# Swap by swap: a minibinder against an Acinetobacter lysozyme inhibitor

The target is the membrane-bound lysozyme inhibitor of c-type lysozyme from Acinetobacter.

Target sequence: MTMIIASSAMLLACQQMDSRLQKAKPQPDSVIYQCDEQVRIEKQQLDEQTVRLKISDQLFDLTTFDAPDKSQKYYSSEQGLQPEQGLLWIENEQSATLKSLMLDHTIQIEDYPVIYQCQPSS

Starting binder sequence: PSEREIRRIMRRFRRDFRNVYREYKRRYGPEEGREYFRLSVRLFMRFYPPPYYDYFEEIIAELA

Structure prediction before any mutation:
Amino acid sequence: MTMIIASSAMLLACQQMDSRLQKAKPQPDSVIYQCDEQVRIEKQQLDEQTVRLKISDQLFDLTTFDAPDKSQKYYSSEQGLQPEQGLLWIENEQSATLKSLMLDHTIQIEDYPVIYQCQPSS
Amino acid sequence: PSEREIRRIMRRFRRDFRNVYREYKRRYGPEEGREYFRLSVRLFMRFYPPPYYDYFEEIIAELA
């Protein structure tokens, strides 16, 4: 009698704990960026190597790579907002820059066009 | 594409990458310039299908 009720409550508590643990799990893997004056980018950390950017209802998965400047984190995708252009996302604690990854081997990475200059919002 | 055609294309890239590497060294110095150059080639090669990857890595190994 009461043991059956206790069992159901334990199952509900486990489901509720999972839901609350997922809610109470830090959502440190989701950050909103304010980009220029009119654009918002949402970043979701999918794993240690991959971020997902939501830009104007499109989703892009970018993978980290090692760069000489260790004060910033670098992520790239060969798919981007335009055909034959990828994305380069460069971030630190104060800002992030979205660049076009160019299909032009003569342009240096520093000179890739900036699409958006972004700052995290609180 | 045949290996001969790939090597012809890669000779053009190799010449251009030599000039690019010189500019990276000028801008960042020899150590950082080398690392940025190698990175730039590896990012660029992602636009090409895998048979090209070994040729791009050969360019990196030769130049930097």
């Amino acid at each position: 009698m009461t043991m059956i009720i206790a069992s159901s409550a334990m199952l509900l508590a486990c489901q509720q704990m999972d839901s609350r643990l997922q809610k109470a799990k830090p959502q440190p893997d989701s950050v909103i960026y304010q980009c220029d004056e009119q654009v918002r980018i949402e970043k979701q950390q999918l794993d240690e190597q991959t971020v997902r950017l939501k830009i104007s209802d499109q989703l892009f998965d970018l993978t980290t790579f090692d760069a000489p400047d260790k004060s910033q984190k670098y992520y790239s995708s060969e798919q981007g907002l335009q055909p034959e252009q990828g994305l380069l996302w460069i971030e630190n604690e104060q800002s992030a820059t979205l660049k076009s990854l160019m299909l032009d081997h003569t342009i240096q990475i520093e000179d890739y066009p900036v699409i958006y200059q972004c700052q995290p919002s609180s | 594409p045949s290996e001969r055609e790939i090597r012809r294309i890669m000779r053009r890239f190799r010449r251009d990458f030599r000039n690019v590497y010189r500019e990276y060294k000028r801008r960042y110095g020899p150590e950082e310039g080398r690392e940025y150059f190698r990175l730039s080639v590896r990012l660029f090669m992602r636009f090409y299908p895998p048979p090209y990857y070994d040729y791009f890595e050969e360019i990196i190994a030769e130049l930097a």

Nothing here was measured: every structure and outcome is a computer prediction.

## Candidate 1: L43I

Leu43, on the binder's second helix, rests against target Phe65, Leu101 and Ile109. With isoleucine there, the candidate ranks far lower and has no reliable docking position. Isoleucine branches closer to the backbone, so shape may be the difficulty in this sequence.

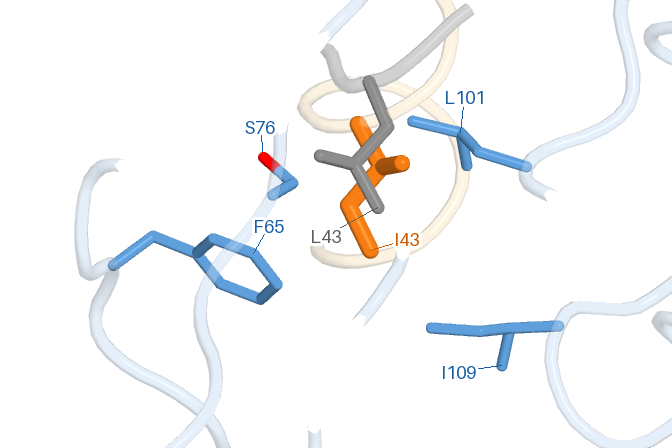
L43I, with the old side chain in gray, the new one in orange, and target Phe65, Leu101 and Ile109 in blue. Throughout, dashed lines are the polar contacts of just the one model drawn; a bond that most other predictions lack is treated as absent in the text.

## Candidate 2: F44D

Aspartate replaces binder Phe44, which lies along target loop residues Leu103, Asp104 and His105. The swap is expected to hurt badly. No dependable complex emerges, probably because a short acid covers little of the loop and brings negative charge near target Asp104.

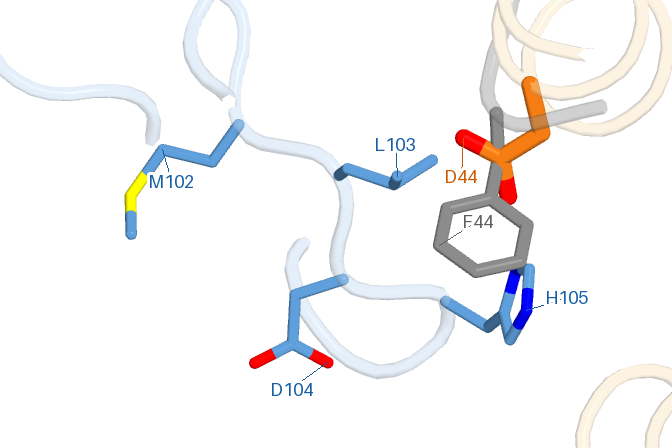
F44D beside target Leu103, Asp104 and His105.

## Candidate 3: S40G

Ser40, in the binder's second helix, leans on target Ile109 and becomes glycine. This candidate ranks lower. Glycine hardly reaches Ile109, and that small contact may matter in this sequence.

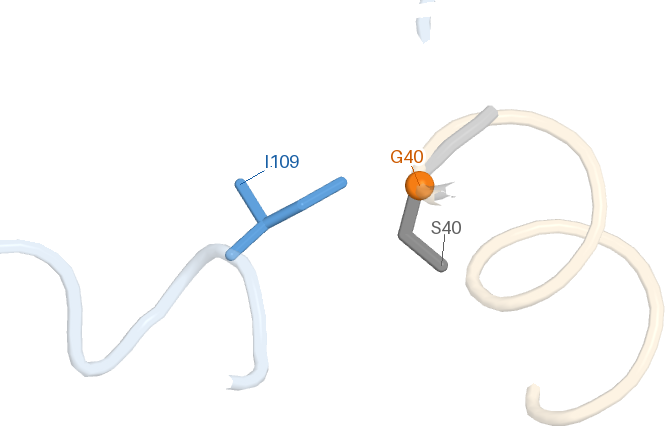
S40G next to target Ile109.

## Candidate 4: L43A

Alanine shortens binder Leu43, the partner of target Phe65, Leu101 and Ile109. Predicted binding is much weaker. The binder cannot be placed with confidence, suggesting that a methyl group is too small for this hydrophobic patch.

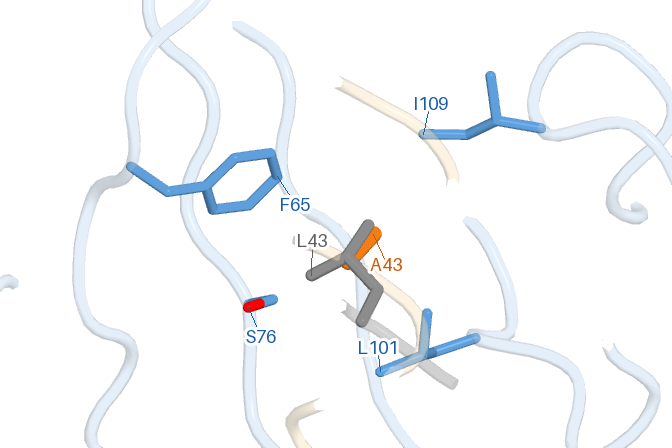
L43A facing target Phe65, Leu101 and Ile109.

## Candidate 5: F13Q

On the binder's first helix, Phe13 touches target His105. Swapping it for glutamine is expected to hurt. Glutamine still reaches the histidine, but an aromatic ring probably offers a better surface to rest against.

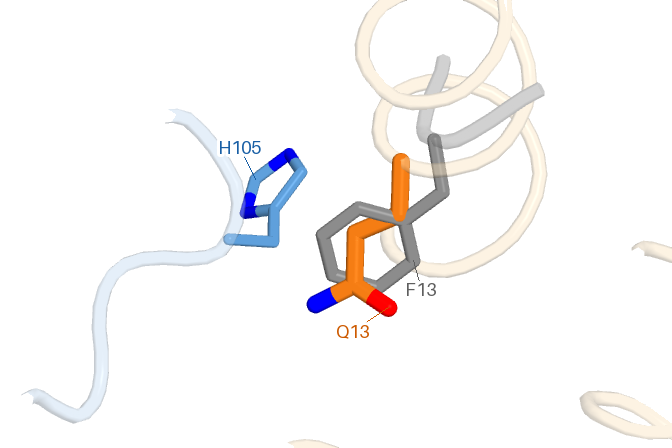
F13Q alongside target His105.

## Candidate 6: Y24M

Methionine replaces binder Tyr24, which lies against target Gln108 and hydrogen-bonds to the backbone of Ile109. The candidate is predicted to bind more weakly. Methionine keeps the Gln108 contact but has no hydroxyl for the hydrogen bond, a likely source of the loss.

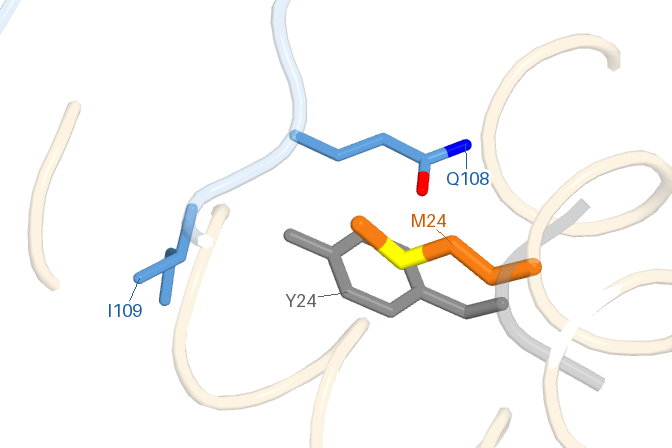
Y24M with target Gln108 and Ile109.

## Candidate 7: E23K + L39D + F44Y + F47N

Binder Glu23 only grazes target Gln108, while Leu39 touches target Phe65, Ala67 and Ile109. Binder Phe44 and Phe47 together cover the target from Leu101 to His105. With all four swapped, the candidate ranks far lower, and its placement is uncertain. Putting polar groups at 39 and 47 plausibly spoils hydrophobic packing, though no single swap can be blamed.

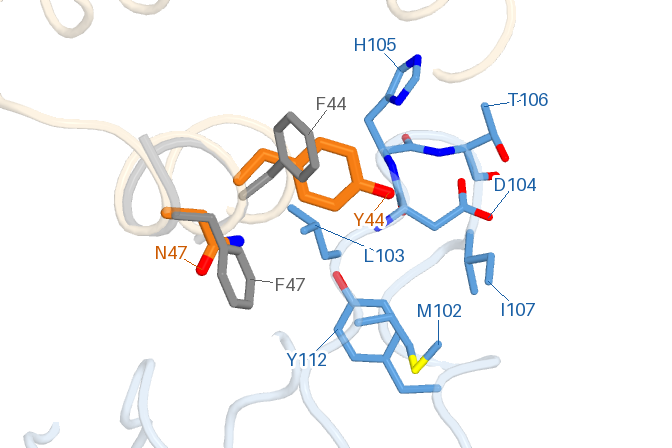
F47N and F44Y, overlaid on the earlier design's pose, near target Met102, Leu103 and His105.

## Candidate 8: Y28K

Tyr28, on the binder's first helix, hydrogen-bonds to target Glu110. With lysine in its place, the candidate is predicted to bind more tightly and becomes the best design so far. Lys28 lies against Glu110 and forms a salt bridge with it, so complementary charge is the likely benefit. Elsewhere, binder Leu39 trades target Ala67 for Tyr74, and binder Leu43 picks up target Leu88.

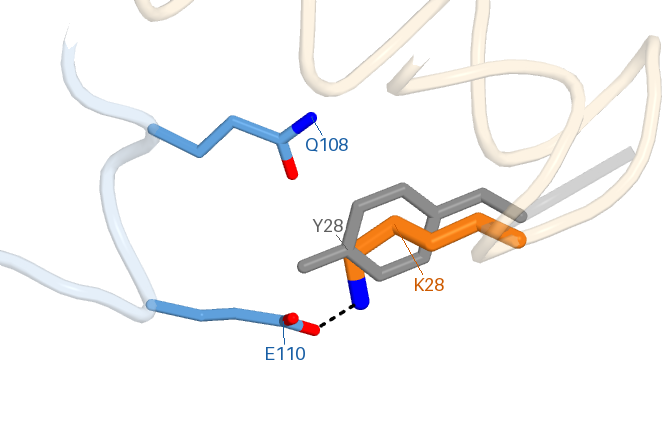
Y28K near target Gln108 and Glu110.

## Candidate 9: R46W

Binder Arg46 now forms a salt bridge with target Glu78 and hydrogen bonds with Thr63 and Ser76. Tryptophan here ranks lower. Its ring settles against target Ser76, Ser77 and Glu78, but that packing apparently cannot repay the lost polar interactions.

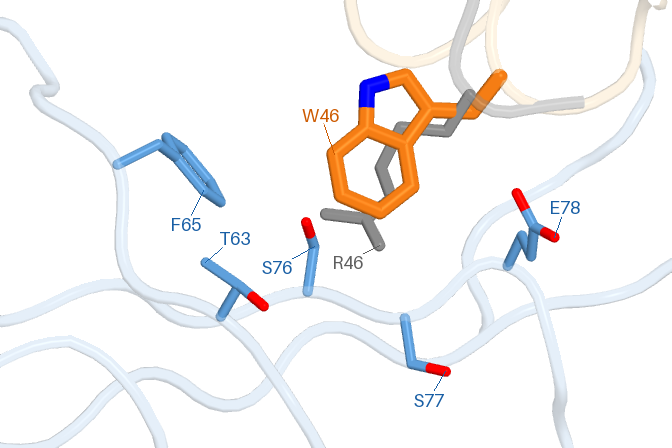
R46W among target Thr63, Ser76, Ser77 and Glu78.

## Candidate 10: F44D

With Lys28 in place, aspartate again replaces binder Phe44 against target Leu103, Asp104 and His105. Much weaker binding is predicted. Asp44 touches and hydrogen-bonds to His105 but leaves Leu103 and Asp104, suggesting that broad coverage matters more than the new bond.

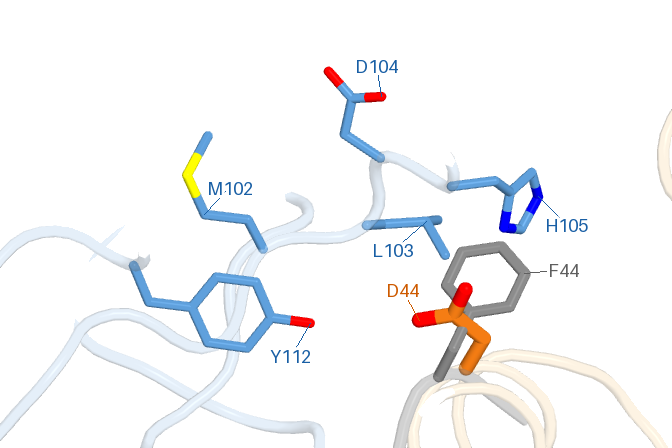
F44D along the target loop from Met102 to His105.

## Candidate 11: F17N + E23Y + Y36F + R46D

Binder Phe17 touches target His105, Glu23 brushes target Gln108, Tyr36 meets target Pro68, and Arg46 pairs with target Glu78. Together, these swaps are expected to hurt severely. No trustworthy arrangement is found. An acid at 46 could repel Glu78, and asparagine removes a ring beside His105, but the effects cannot be separated.

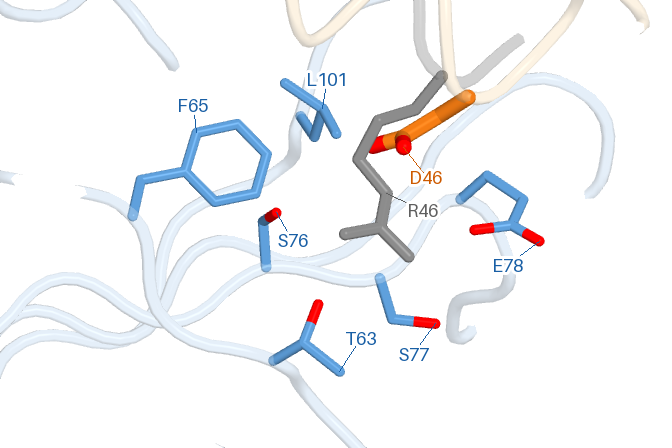
R46D, superimposed on the earlier design's pose, with target Thr63, Ser76 and Glu78.

## Candidate 12: F13Y + R14S + F17Y + L43I

Binder Phe13 and Phe17 both touch target His105, Arg14 has no lasting target contact, and Leu43 sits against target Phe65, Leu88, Leu101 and Ile109. This candidate ranks higher, and all four swaps are carried forward.

Both tyrosines keep a ring against His105, while Ile43 retains the leucine's partners except Leu88. These contacts do not explain the gain. L43I alone ranked far lower in the starting design, so its effect appears to depend on the surrounding sequence.

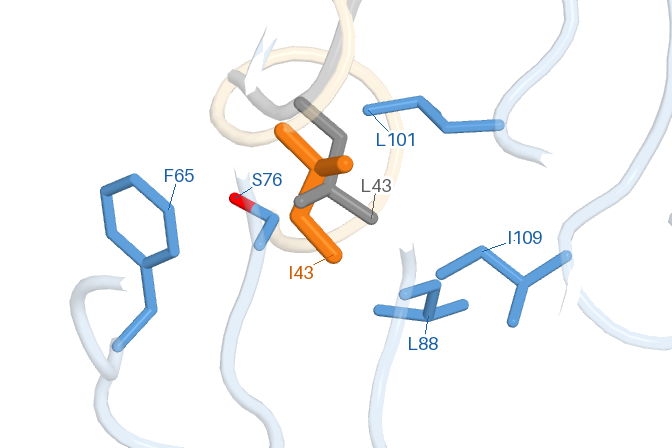
L43I amid target Phe65, Leu88, Leu101 and Ile109.

## Candidate 13: F44D

Binder Phe44, now next to Ile43, still spans target Leu103 to His105. Changing it to aspartate ranks far below the best design so far. Only its His105 contact survives, again pointing to lost coverage of the loop.

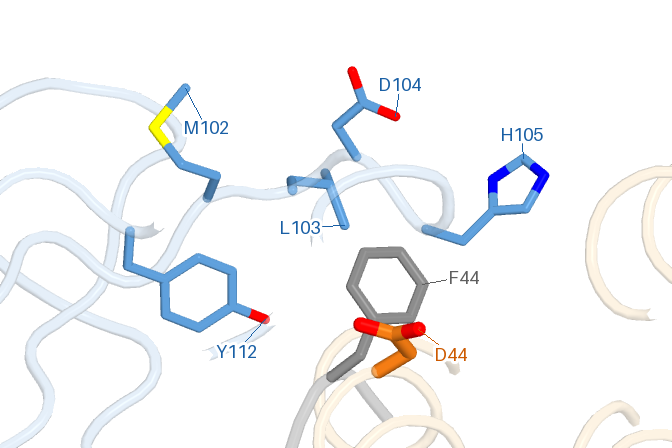
F44D with target Leu103, Asp104, His105 and Tyr112.

## Candidate 14: S40G

Glycine replaces binder Ser40, which still rests on target Ile109. The swap is expected to help, and it joins the best design so far. Gly40 only skims Ile109, just as when this swap ranked lower, so the contacts leave the reversal unexplained. Ile43, a helical turn away, might alter the local fit.

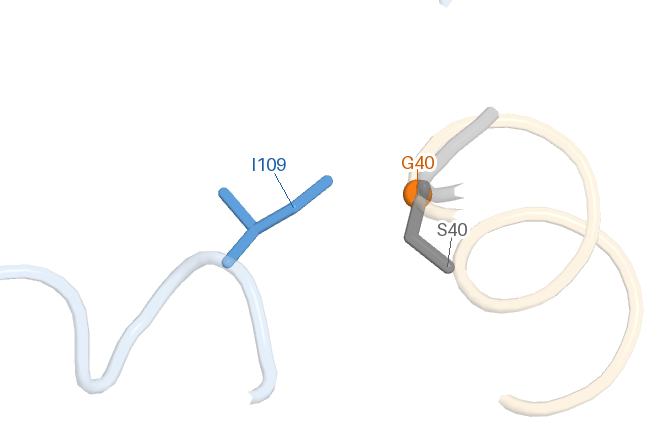
S40G opposite target Ile109.

## Candidate 15: Y17L + R27K + E35L + R46Y

Binder Tyr17 touches target His105, and Glu35 touches target Pro68. Binder Arg27 hydrogen-bonds to target Gln108 and forms salt bridges with Glu110 and Asp111, while binder Arg46 engages target Phe65 and Glu78. The candidate is predicted to bind far more weakly, with no convincing docked structure. Losing both arginines' polar networks may contribute, although none of these swaps is tested alone.

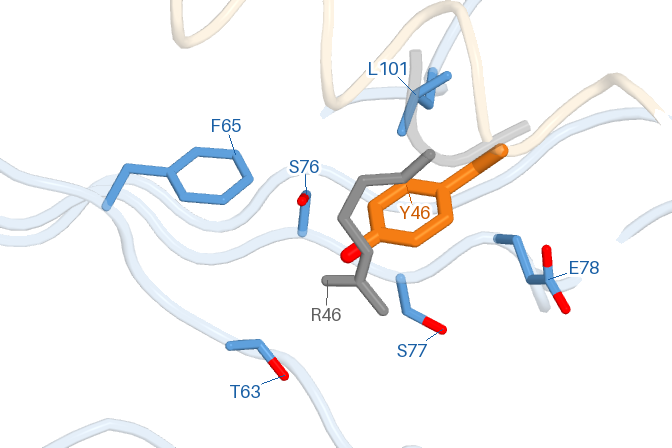
R46Y near target Phe65, Ser76 and Glu78.

## Candidate 16: F44D

In the binder carrying Gly40, aspartate takes the place of Phe44 over target Leu103, Asp104 and His105. The result ranks much lower. Asp44 holds only His105, and new contacts elsewhere, including binder Tyr48 on target Leu103, seem unable to substitute for the ring.

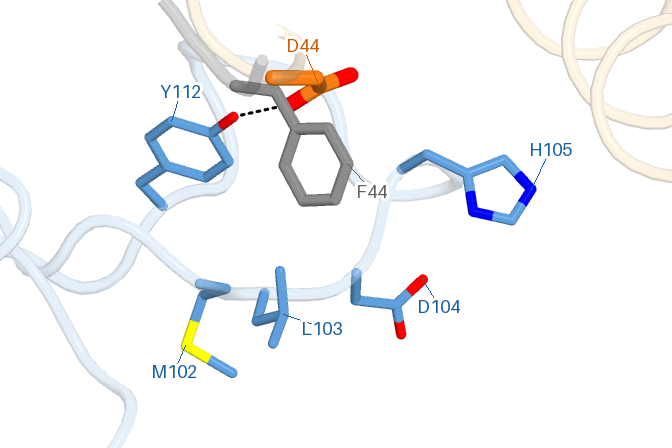
F44D facing target Met102 through His105.

## Candidate 17: P30E

Pro30, in the binder's second helix, has no persistent contact with the target. Glutamate here leaves the ranking essentially unchanged, so proline stays. The new side chain finds no steady partner either, which probably explains the indifference.

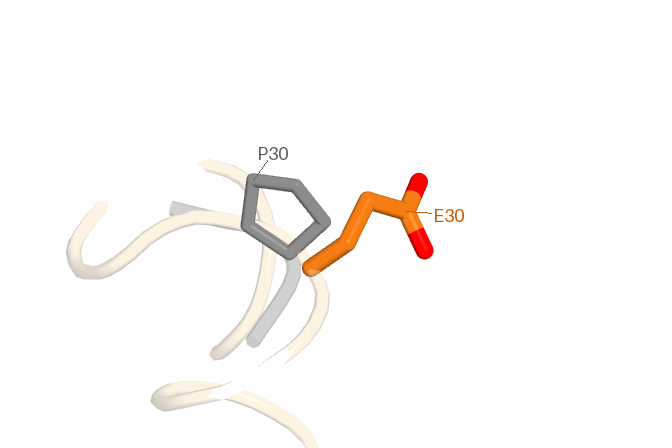
P30E, with no target residue near enough to draw.

## Candidate 18: F47M

Methionine replaces binder Phe47, which nestles among target Glu78, Gln85, Leu101, Met102 and Leu103. This swap is expected to hurt greatly, and the binder's position becomes unreliable. Methionine is hydrophobic too, so the site likely depends on the ring's broad, rigid shape.

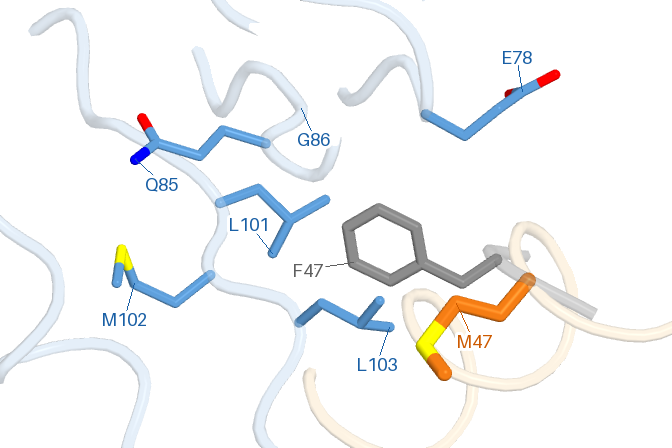
F47M, laid over the earlier design's pose, among target Glu78, Gln85, Leu101 and Leu103.

## The resulting design

Candidate 14 is the best overall, carrying F13Y + R14S + F17Y + Y28K + S40G + L43I. It ranks far higher than the start, and its interface is predicted with confidence.

Final binder sequence: PSEREIRRIMRRYSRDYRNVYREYKRRKGPEEGREYFRLGVRIFMRFYPPPYYDYFEEIIAELA

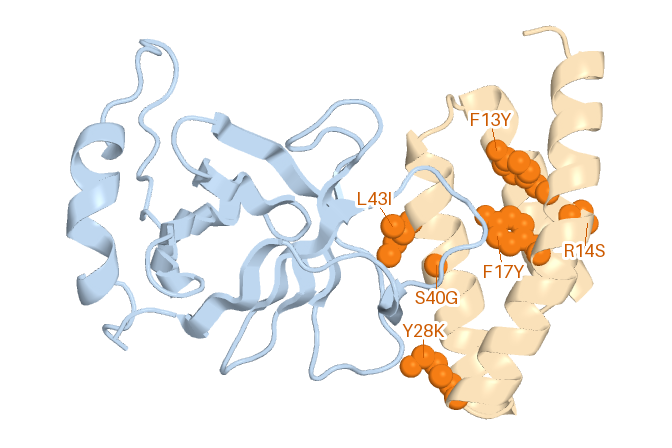
The whole final complex, with the target in pale blue, the binder in pale orange, and side chains that differ from the start as orange spheres.

## What this target wants from a binder

On the binder's second helix, the predictions favor phenylalanine at 44 and 47, covering the target from Leu101 to His105. They strongly disfavor aspartate at 44 in every background tried, and even methionine falls well short at 47. Binder positions 39 and 43 supply bulky aliphatic side chains around target Phe65. Alanine appears too small at 43, while the choice between leucine and isoleucine depends on context, as does glycine at 40.

On the first helix, the favored design sets aromatic rings at 13 and 17 against target His105, and Tyr24 hydrogen-bonds to the backbone of target Ile109. Glutamine at 13 and methionine at 24 both rank lower.

Around this core, the predictions favor positive charge facing the target's acids: binder Arg27 for target Glu110 and Asp111, Lys28 for target Glu110, and Arg46 for target Glu78. They argue against trading the salt bridge at 46 for bulk, or putting short polar side chains in the hydrophobic center.